# Mutations in a nanobody modelled against a Nitrospina J domain-containing protein

A tryptophan, set in a helix among arginines and lysines, marks the site studied on the target, a J domain-containing protein from Nitrospina. All structures and binding outcomes here were computed, not measured.

Target: MFDKLFDWMKKNEPSKEAPPETAELTPEAKQALIKNWYATLGVPEGSDLGTCRRAWKQLLAKYHKDLISEDDDAQQEASRMTQRINEAYRGLQDELF

Starting nanobody: QVQLQESGGGLVQAGGSLRLSCAASGSIFDFAFMGWYRQAPGKQRELLASILFDGSASYADSVKDRFTISRDNAKNTVYLQINSLKPEDTAVYYCNSDGISDDGRDYDYWGQGTQVTVSS

The predicted pose of the binder on its target:
Amino acid sequence: MFDKLFDWMKKNEPSKEAPPETAELTPEAKQALIKNWYATLGVPEGSDLGTCRRAWKQLLAKYHKDLISEDDDAQQEASRMTQRINEAYRGLQDELF
Amino acid sequence: QVQLQESGGGLVQAGGSLRLSCAASGSIFDFAFMGWYRQAPGKQRELLASILFDGSASYADSVKDRFTISRDNAKNTVYLQINSLKPEDTAVYYCNSDGISDDGRDYDYWGQGTQVTVSS
């Protein structure tokens, strides 16, 4: 029995091949990334980590049904959205922790 | 409902090490934030280390060179290896899981805590 949720999570795990872009960015480019991460989670800039985590969790719950859906289009959209949400939360956790 | 049980605390000499365990019943790590916190008497509870479902780990600056978080999916357990212990590490250590279950339900569970006491 395949668990679509676990399969999705493995396909959307962070790639070790992704460059550590934040380590090489100008301060302006770094701030643009941070601003985009807050926007992705739908929280105000400067929100604390607890607020960001609650937003992240709510967004994941929103897409949960589509992630395990038999509808391939809904599943692909949910997979793309959760990848962005996970990236945003991870980025903010590393900045604010 | 998910329940968390911490273990591995105890009395240890300064410079020593302990491995804390957080065993989850209900086997829910999907989309889970798993965090280790501690609280000393009269202090606020502080986040020490966390691990996300994707294996990404983060640490508080105060402990990042001494503590390591890891997980064992086969045992539904998250570990915190705490090395080079100092008397100021004395506290109750708590495990937290905050996420969604495999049936889509939202959860935020805490263990009862395990005491770590570091003697000089």

Numbering is sequential along each chain, not by an antibody scheme. Each trial mutated the best nanobody so far, the incumbent, beginning with a design that the model could not place reliably on the target.

## Trial 1

With isoleucine 100 changed to valine and aspartate 108 to isoleucine, predicted affinity went down. Neither version of CDR3 had dependable contacts to explain the drop.

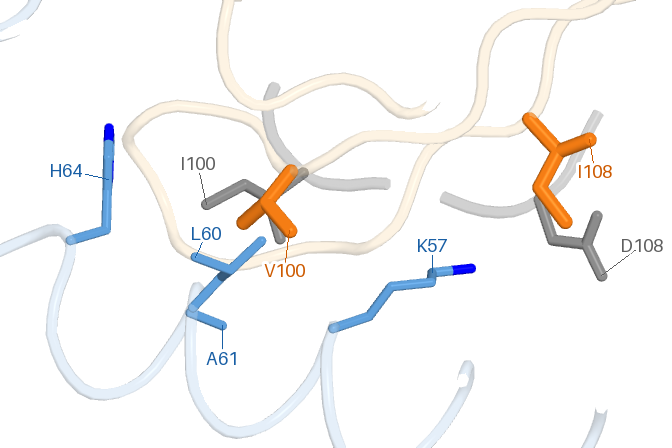
The Val100 and Ile108 mutations near target Lys57, Leu60, Ala61 and His64, with old side chains gray, new ones orange and target residues blue. The close-ups each come from a single predicted structure, whose polar contacts are dashed; only those that persist from model to model count as bonds in the text.

## Trial 2

For serine 56 to isoleucine, aspartate 98 to threonine, aspartate 102 to histidine and aspartate 106 to lysine, the prediction was weaker binding. CDR3 lost considerable negative charge, possibly unhelpful near basic target residues, but its placement remained uncertain.

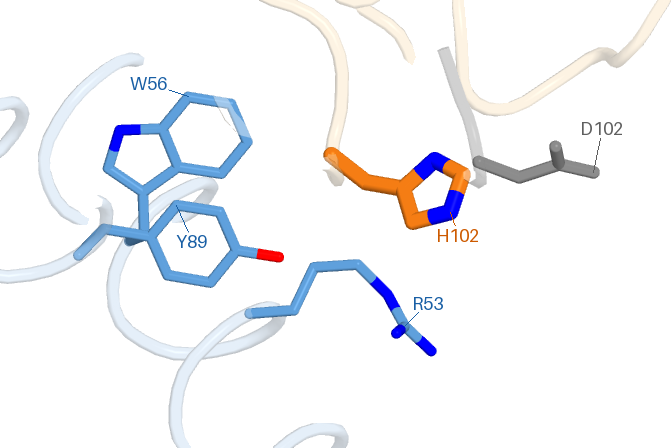
Aspartate 102 to histidine, with target Arg53, Trp56 and Tyr89.

## Trial 3

Relative to the incumbent, phenylalanine 31 to isoleucine, aspartate 54 to glutamate, glycine 99 to glutamine and isoleucine 100 to methionine weakened the modelled interaction. The changes spanned all three loops, and no reliable contacts indicated why.

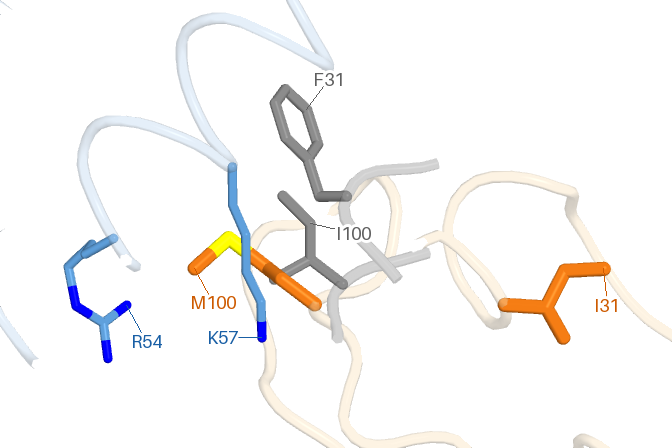
The Ile31 and Met100 mutations, with target Arg54 and Lys57.

## Trial 4

The variant with leucine 52 changed to valine and aspartate 108 to asparagine appeared a weaker binder when modelled. Shortening a CDR2 side chain and neutralizing a CDR3 charge left the docking unresolved.

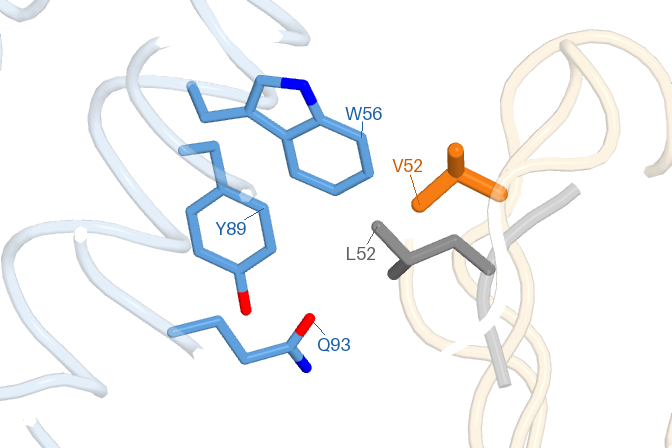
Leucine 52 to valine, with target Trp56, Tyr89 and Gln93.

## Trial 5

Aspartate 106 to glutamate yielded a tighter predicted binder, which became the incumbent. The complex now adopted a credible arrangement, with Glu106 of CDR3 against target Lys57. The extra methylene may have helped it reach the lysine, although no salt bridge was evident.

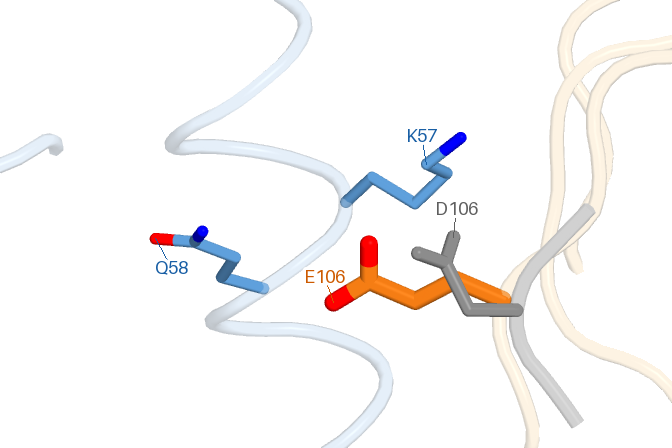
Aspartate 106 to glutamate, with target Lys57 and Gln58.

## Trial 6

After aspartate 102 was changed to glutamine, predicted affinity stayed about level, and the incumbent was retained. Both CDR3 residues made a backbone hydrogen bond to target His64, suggesting that the side chain's charge mattered little.

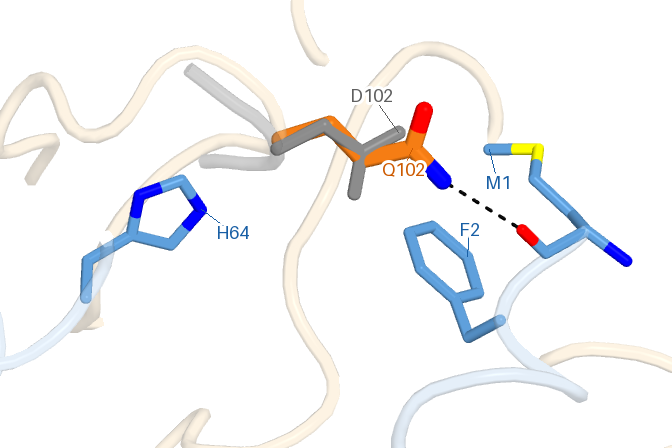
Aspartate 102 to glutamine, with target Met1, Phe2 and His64.

## Trial 7

For phenylalanine 29 to glycine, serine 56 to glycine, isoleucine 100 to valine and glycine 104 to asparagine, computed binding fell. In the incumbent, Phe29 had met target His64, Ser56 had met target Arg90, and Ile100 had lain along target Lys57, Leu60, Ala61 and His64. Trimming all three probably cost packing, and the variant had no trustworthy placement.

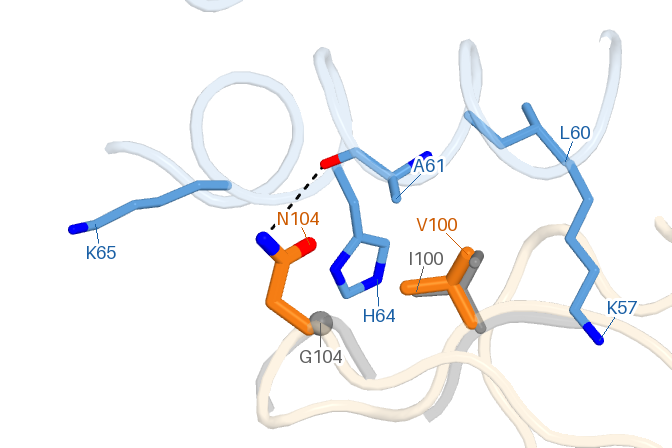
The Val100 and Asn104 mutations, with target Lys57, Leu60, Ala61 and His64.

## Trial 8

Against the incumbent, phenylalanine 29 to arginine, serine 56 to threonine, tyrosine 59 to glutamine and aspartate 98 to tyrosine made the predicted interaction much weaker. Asp98 of CDR3 had formed salt bridges with target Arg53 and Lys57, which neutral tyrosine cannot replace. That loss plausibly helped unsettle the complex, though it was not tested alone.

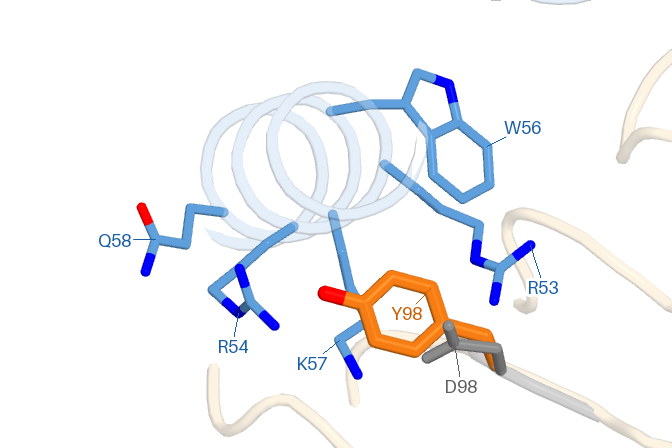
Aspartate 98 to tyrosine, with target Arg53, Trp56 and Lys57.

## Trial 9

The variant combining leucine 52 to asparagine, aspartate 102 to alanine, glutamate 106 to glycine and tyrosine 107 to glycine was modelled as a far weaker binder, with uncertain docking. Leu52 had rested against target Trp56, Tyr89 and Arg90, a largely aromatic patch presumably ill suited to asparagine. The glycines removed the glutamate beside target Lys57 and may have loosened the backbone through which Tyr107 bonded to it.

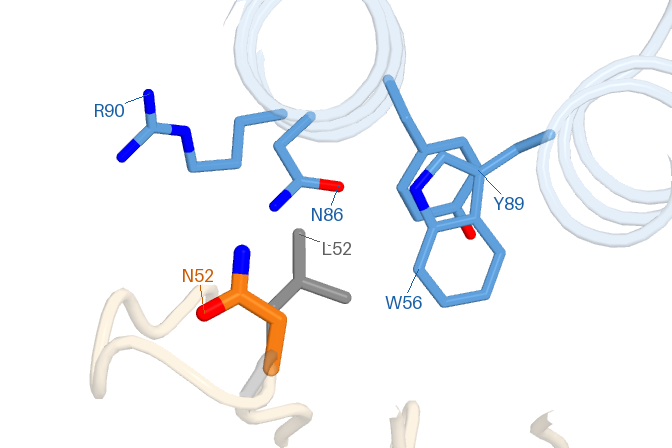
Leucine 52 to asparagine, with target Trp56, Asn86, Tyr89 and Arg90.

## Trial 10

Phenylalanine 33 to glycine gave a far looser predicted binder. This CDR1 ring had covered target Arg53, Trp56 and Tyr89, and without it the model found no convincing fit. The site appeared to need hydrophobic bulk here.

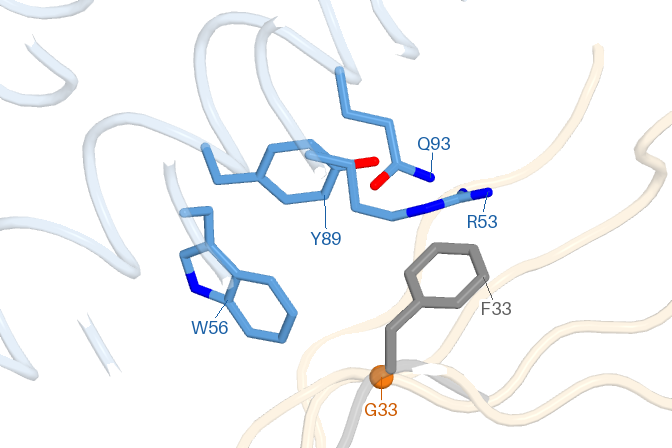
Phenylalanine 33 to glycine, with target Arg53, Trp56 and Tyr89.

## Trial 11

With aspartate 30 changed to glutamate and serine 58 to proline, predicted affinity dropped sharply and the docking became unreliable. Asp30 had made no consistent contact, whereas Ser58 had touched target Gln93 and Phe97 and hydrogen-bonded to target Asp94. Proline, which can distort a backbone, was the likelier cause.

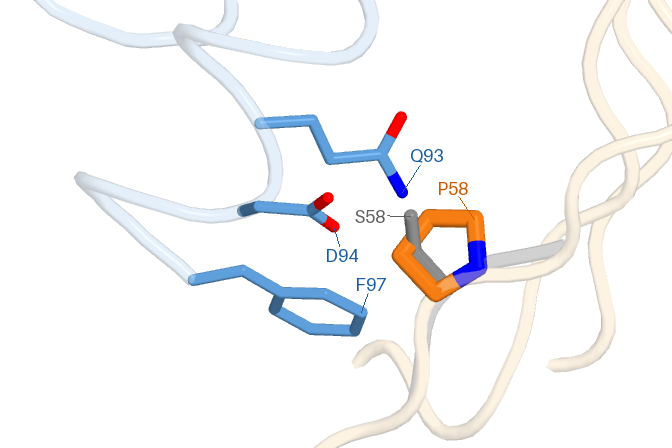
Serine 58 to proline, with target Gln93, Asp94 and Phe97.

## Trial 12

For alanine 57 to glutamate and serine 101 to histidine, the prediction was much stronger binding, and both were carried forward. Glu57 of CDR2 only grazed target Arg90, and His101, like the serine, only grazed target His64, so direct contacts hardly explained the gain.

Elsewhere, binder Asp30, Phe31 and Leu52 newly reached target Leu5, His64 and Asn86, respectively. Binder Asp54 lost its salt bridge to target Arg90, and Ser58 left target Phe97.

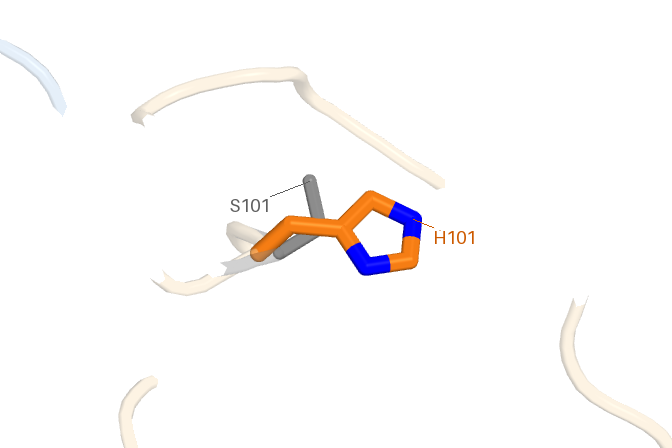
Serine 101 to histidine, with no target residue close enough to be drawn.

## Trial 13

Compared with the new incumbent, serine 50 to asparagine, leucine 52 to histidine, serine 58 to histidine and glycine 104 to leucine greatly weakened the computed interaction. The serines had hydrogen-bonded to target Gln93 and Asp94, respectively, while Leu52 had contacted target Trp56, Asn86 and Tyr89. No firm placement survived, perhaps because polar histidine suited the leucine's aromatic surroundings poorly.

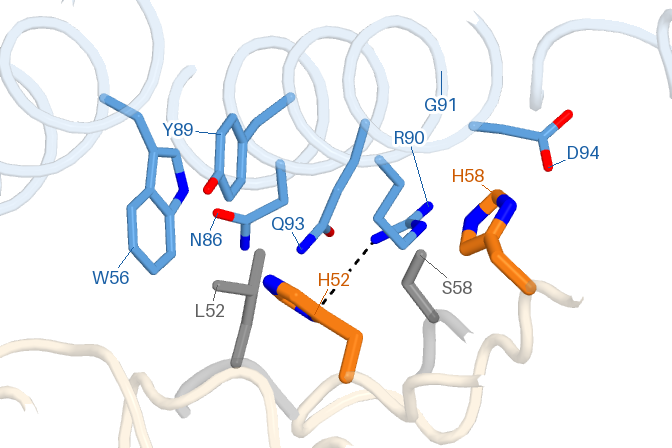
The His52 and His58 mutations, with target Trp56, Tyr89, Gln93 and Asp94.

## Trial 14

The variant with serine 56 changed to tryptophan, aspartate 98 to glutamate, glycine 99 to aspartate and isoleucine 100 to aspartate appeared far weaker in the model, which could not dock it securely. Tryptophan may have crowded target Arg90. Glu98 preserved the charge that had paired with target Arg53 and Lys57, but Asp100 put a carboxylate where isoleucine had covered nonpolar target Leu60 and Ala61.

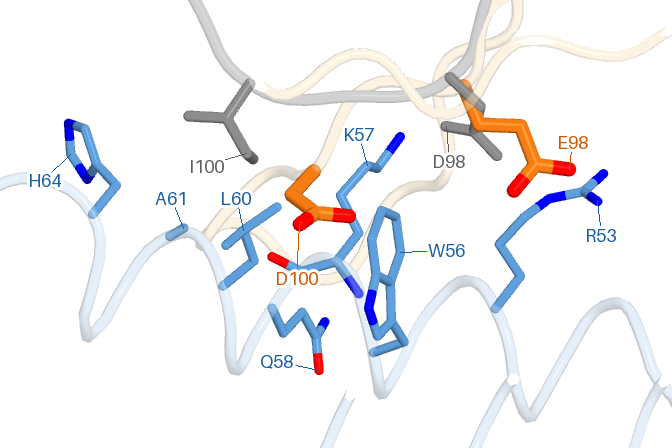
The Asp100 and Glu98 mutations, with target Arg53, Lys57, Leu60 and Ala61.

## Trial 15

Phenylalanine 29 to lysine, aspartate 30 to leucine, aspartate 54 to histidine and glycine 55 to asparagine together yielded a much looser predicted binder of uncertain orientation. Asp30 had touched target Leu5, and Asp54 had lain against target Trp8 while hydrogen-bonding to target Asn86. Disturbing that bond or the CDR2 turn may have contributed.

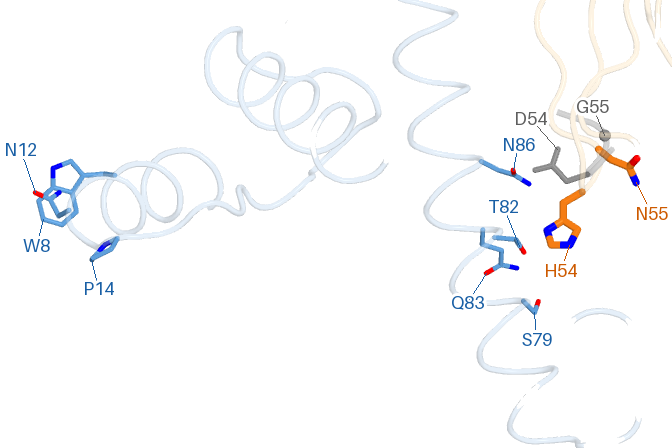
The His54 and Asn55 mutations, with target Trp8, Pro14 and Asn86.

## Trial 16

With phenylalanine 33 changed to isoleucine, serine 50 to aspartate, serine 58 to glutamate and histidine 101 back to serine, predicted affinity rose, and the variant became the incumbent. Ile33 kept target Arg53 and Trp56 but released Tyr89. Asp50 retained the hydrogen bond to target Gln93 and added a salt bridge to Arg90. Glu58 lay against both residues, although it traded a hydrogen bond to target Asp94 for a nearby like charge. Ser101 made a backbone hydrogen bond to target His64.

Binder Leu52 and Ser56 also gained contacts with target Arg90, while Asp30, Tyr37 and Leu52 lost those with target Leu5, Arg53 and Tyr89, respectively. Fuller engagement of Arg90 may explain the improvement, but no mutation was isolated.

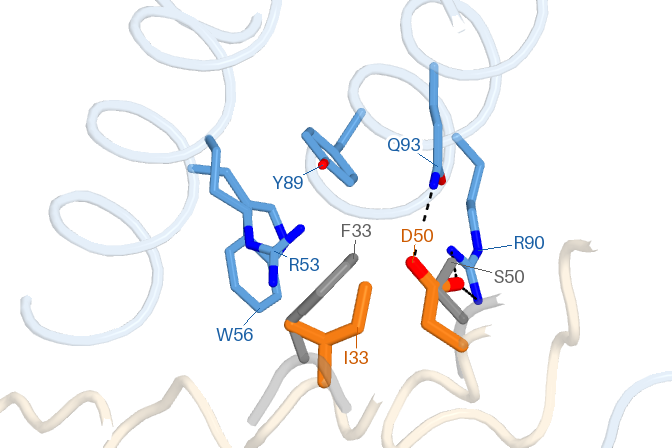
The Ile33 and Asp50 mutations, with target Arg53, Trp56, Arg90 and Gln93.

## The best design and what the predictions favored

The best design carried Ile33, Asp50, Glu57, Glu58 and Glu106. Its interface was confidently modelled and its predicted binding far exceeded that of the start.

Final nanobody: QVQLQESGGGLVQAGGSLRLSCAASGSIFDFAIMGWYRQAPGKQRELLADILFDGSEEYADSVKDRFTISRDNAKNTVYLQINSLKPEDTAVYYCNSDGISDDGREYDYWGQGTQVTVSS

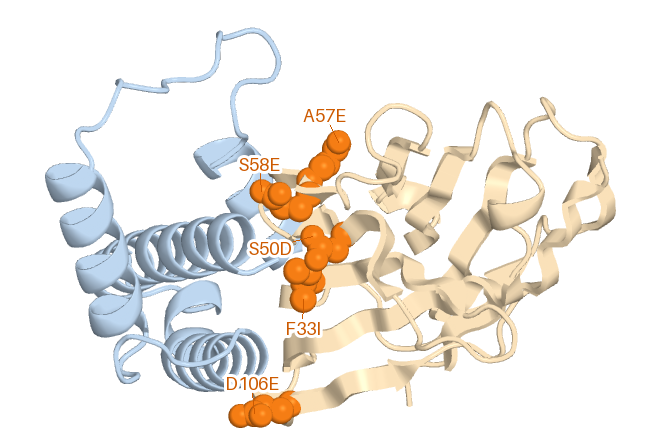
The final complex, with the target pale blue, the binder pale orange and side chains differing from the start as orange spheres.

The predictions favored hydrophobic side chains over the target's nonpolar surfaces: binder positions 33 and 52 against Trp56, Phe31 and Phe53 against Leu5, Trp8 and Leu60, and Ile100 along Leu60, Ala61 and His64. They also favored acids facing the target's basic residues, with binder Asp98 at Arg53 and Lys57, Glu106 beside Lys57, and Asp50 at Arg90. Small polar side chains at binder positions 54 and 56 supplied hydrogen bonds to target Asn86 and Arg90.

The clearest change to avoid was stripping position 33 of its side chain. On weaker evidence from combined mutations, the predictions also disfavored polar residues at 52, charge at 100, loss of the acid at 98 and proline at 58.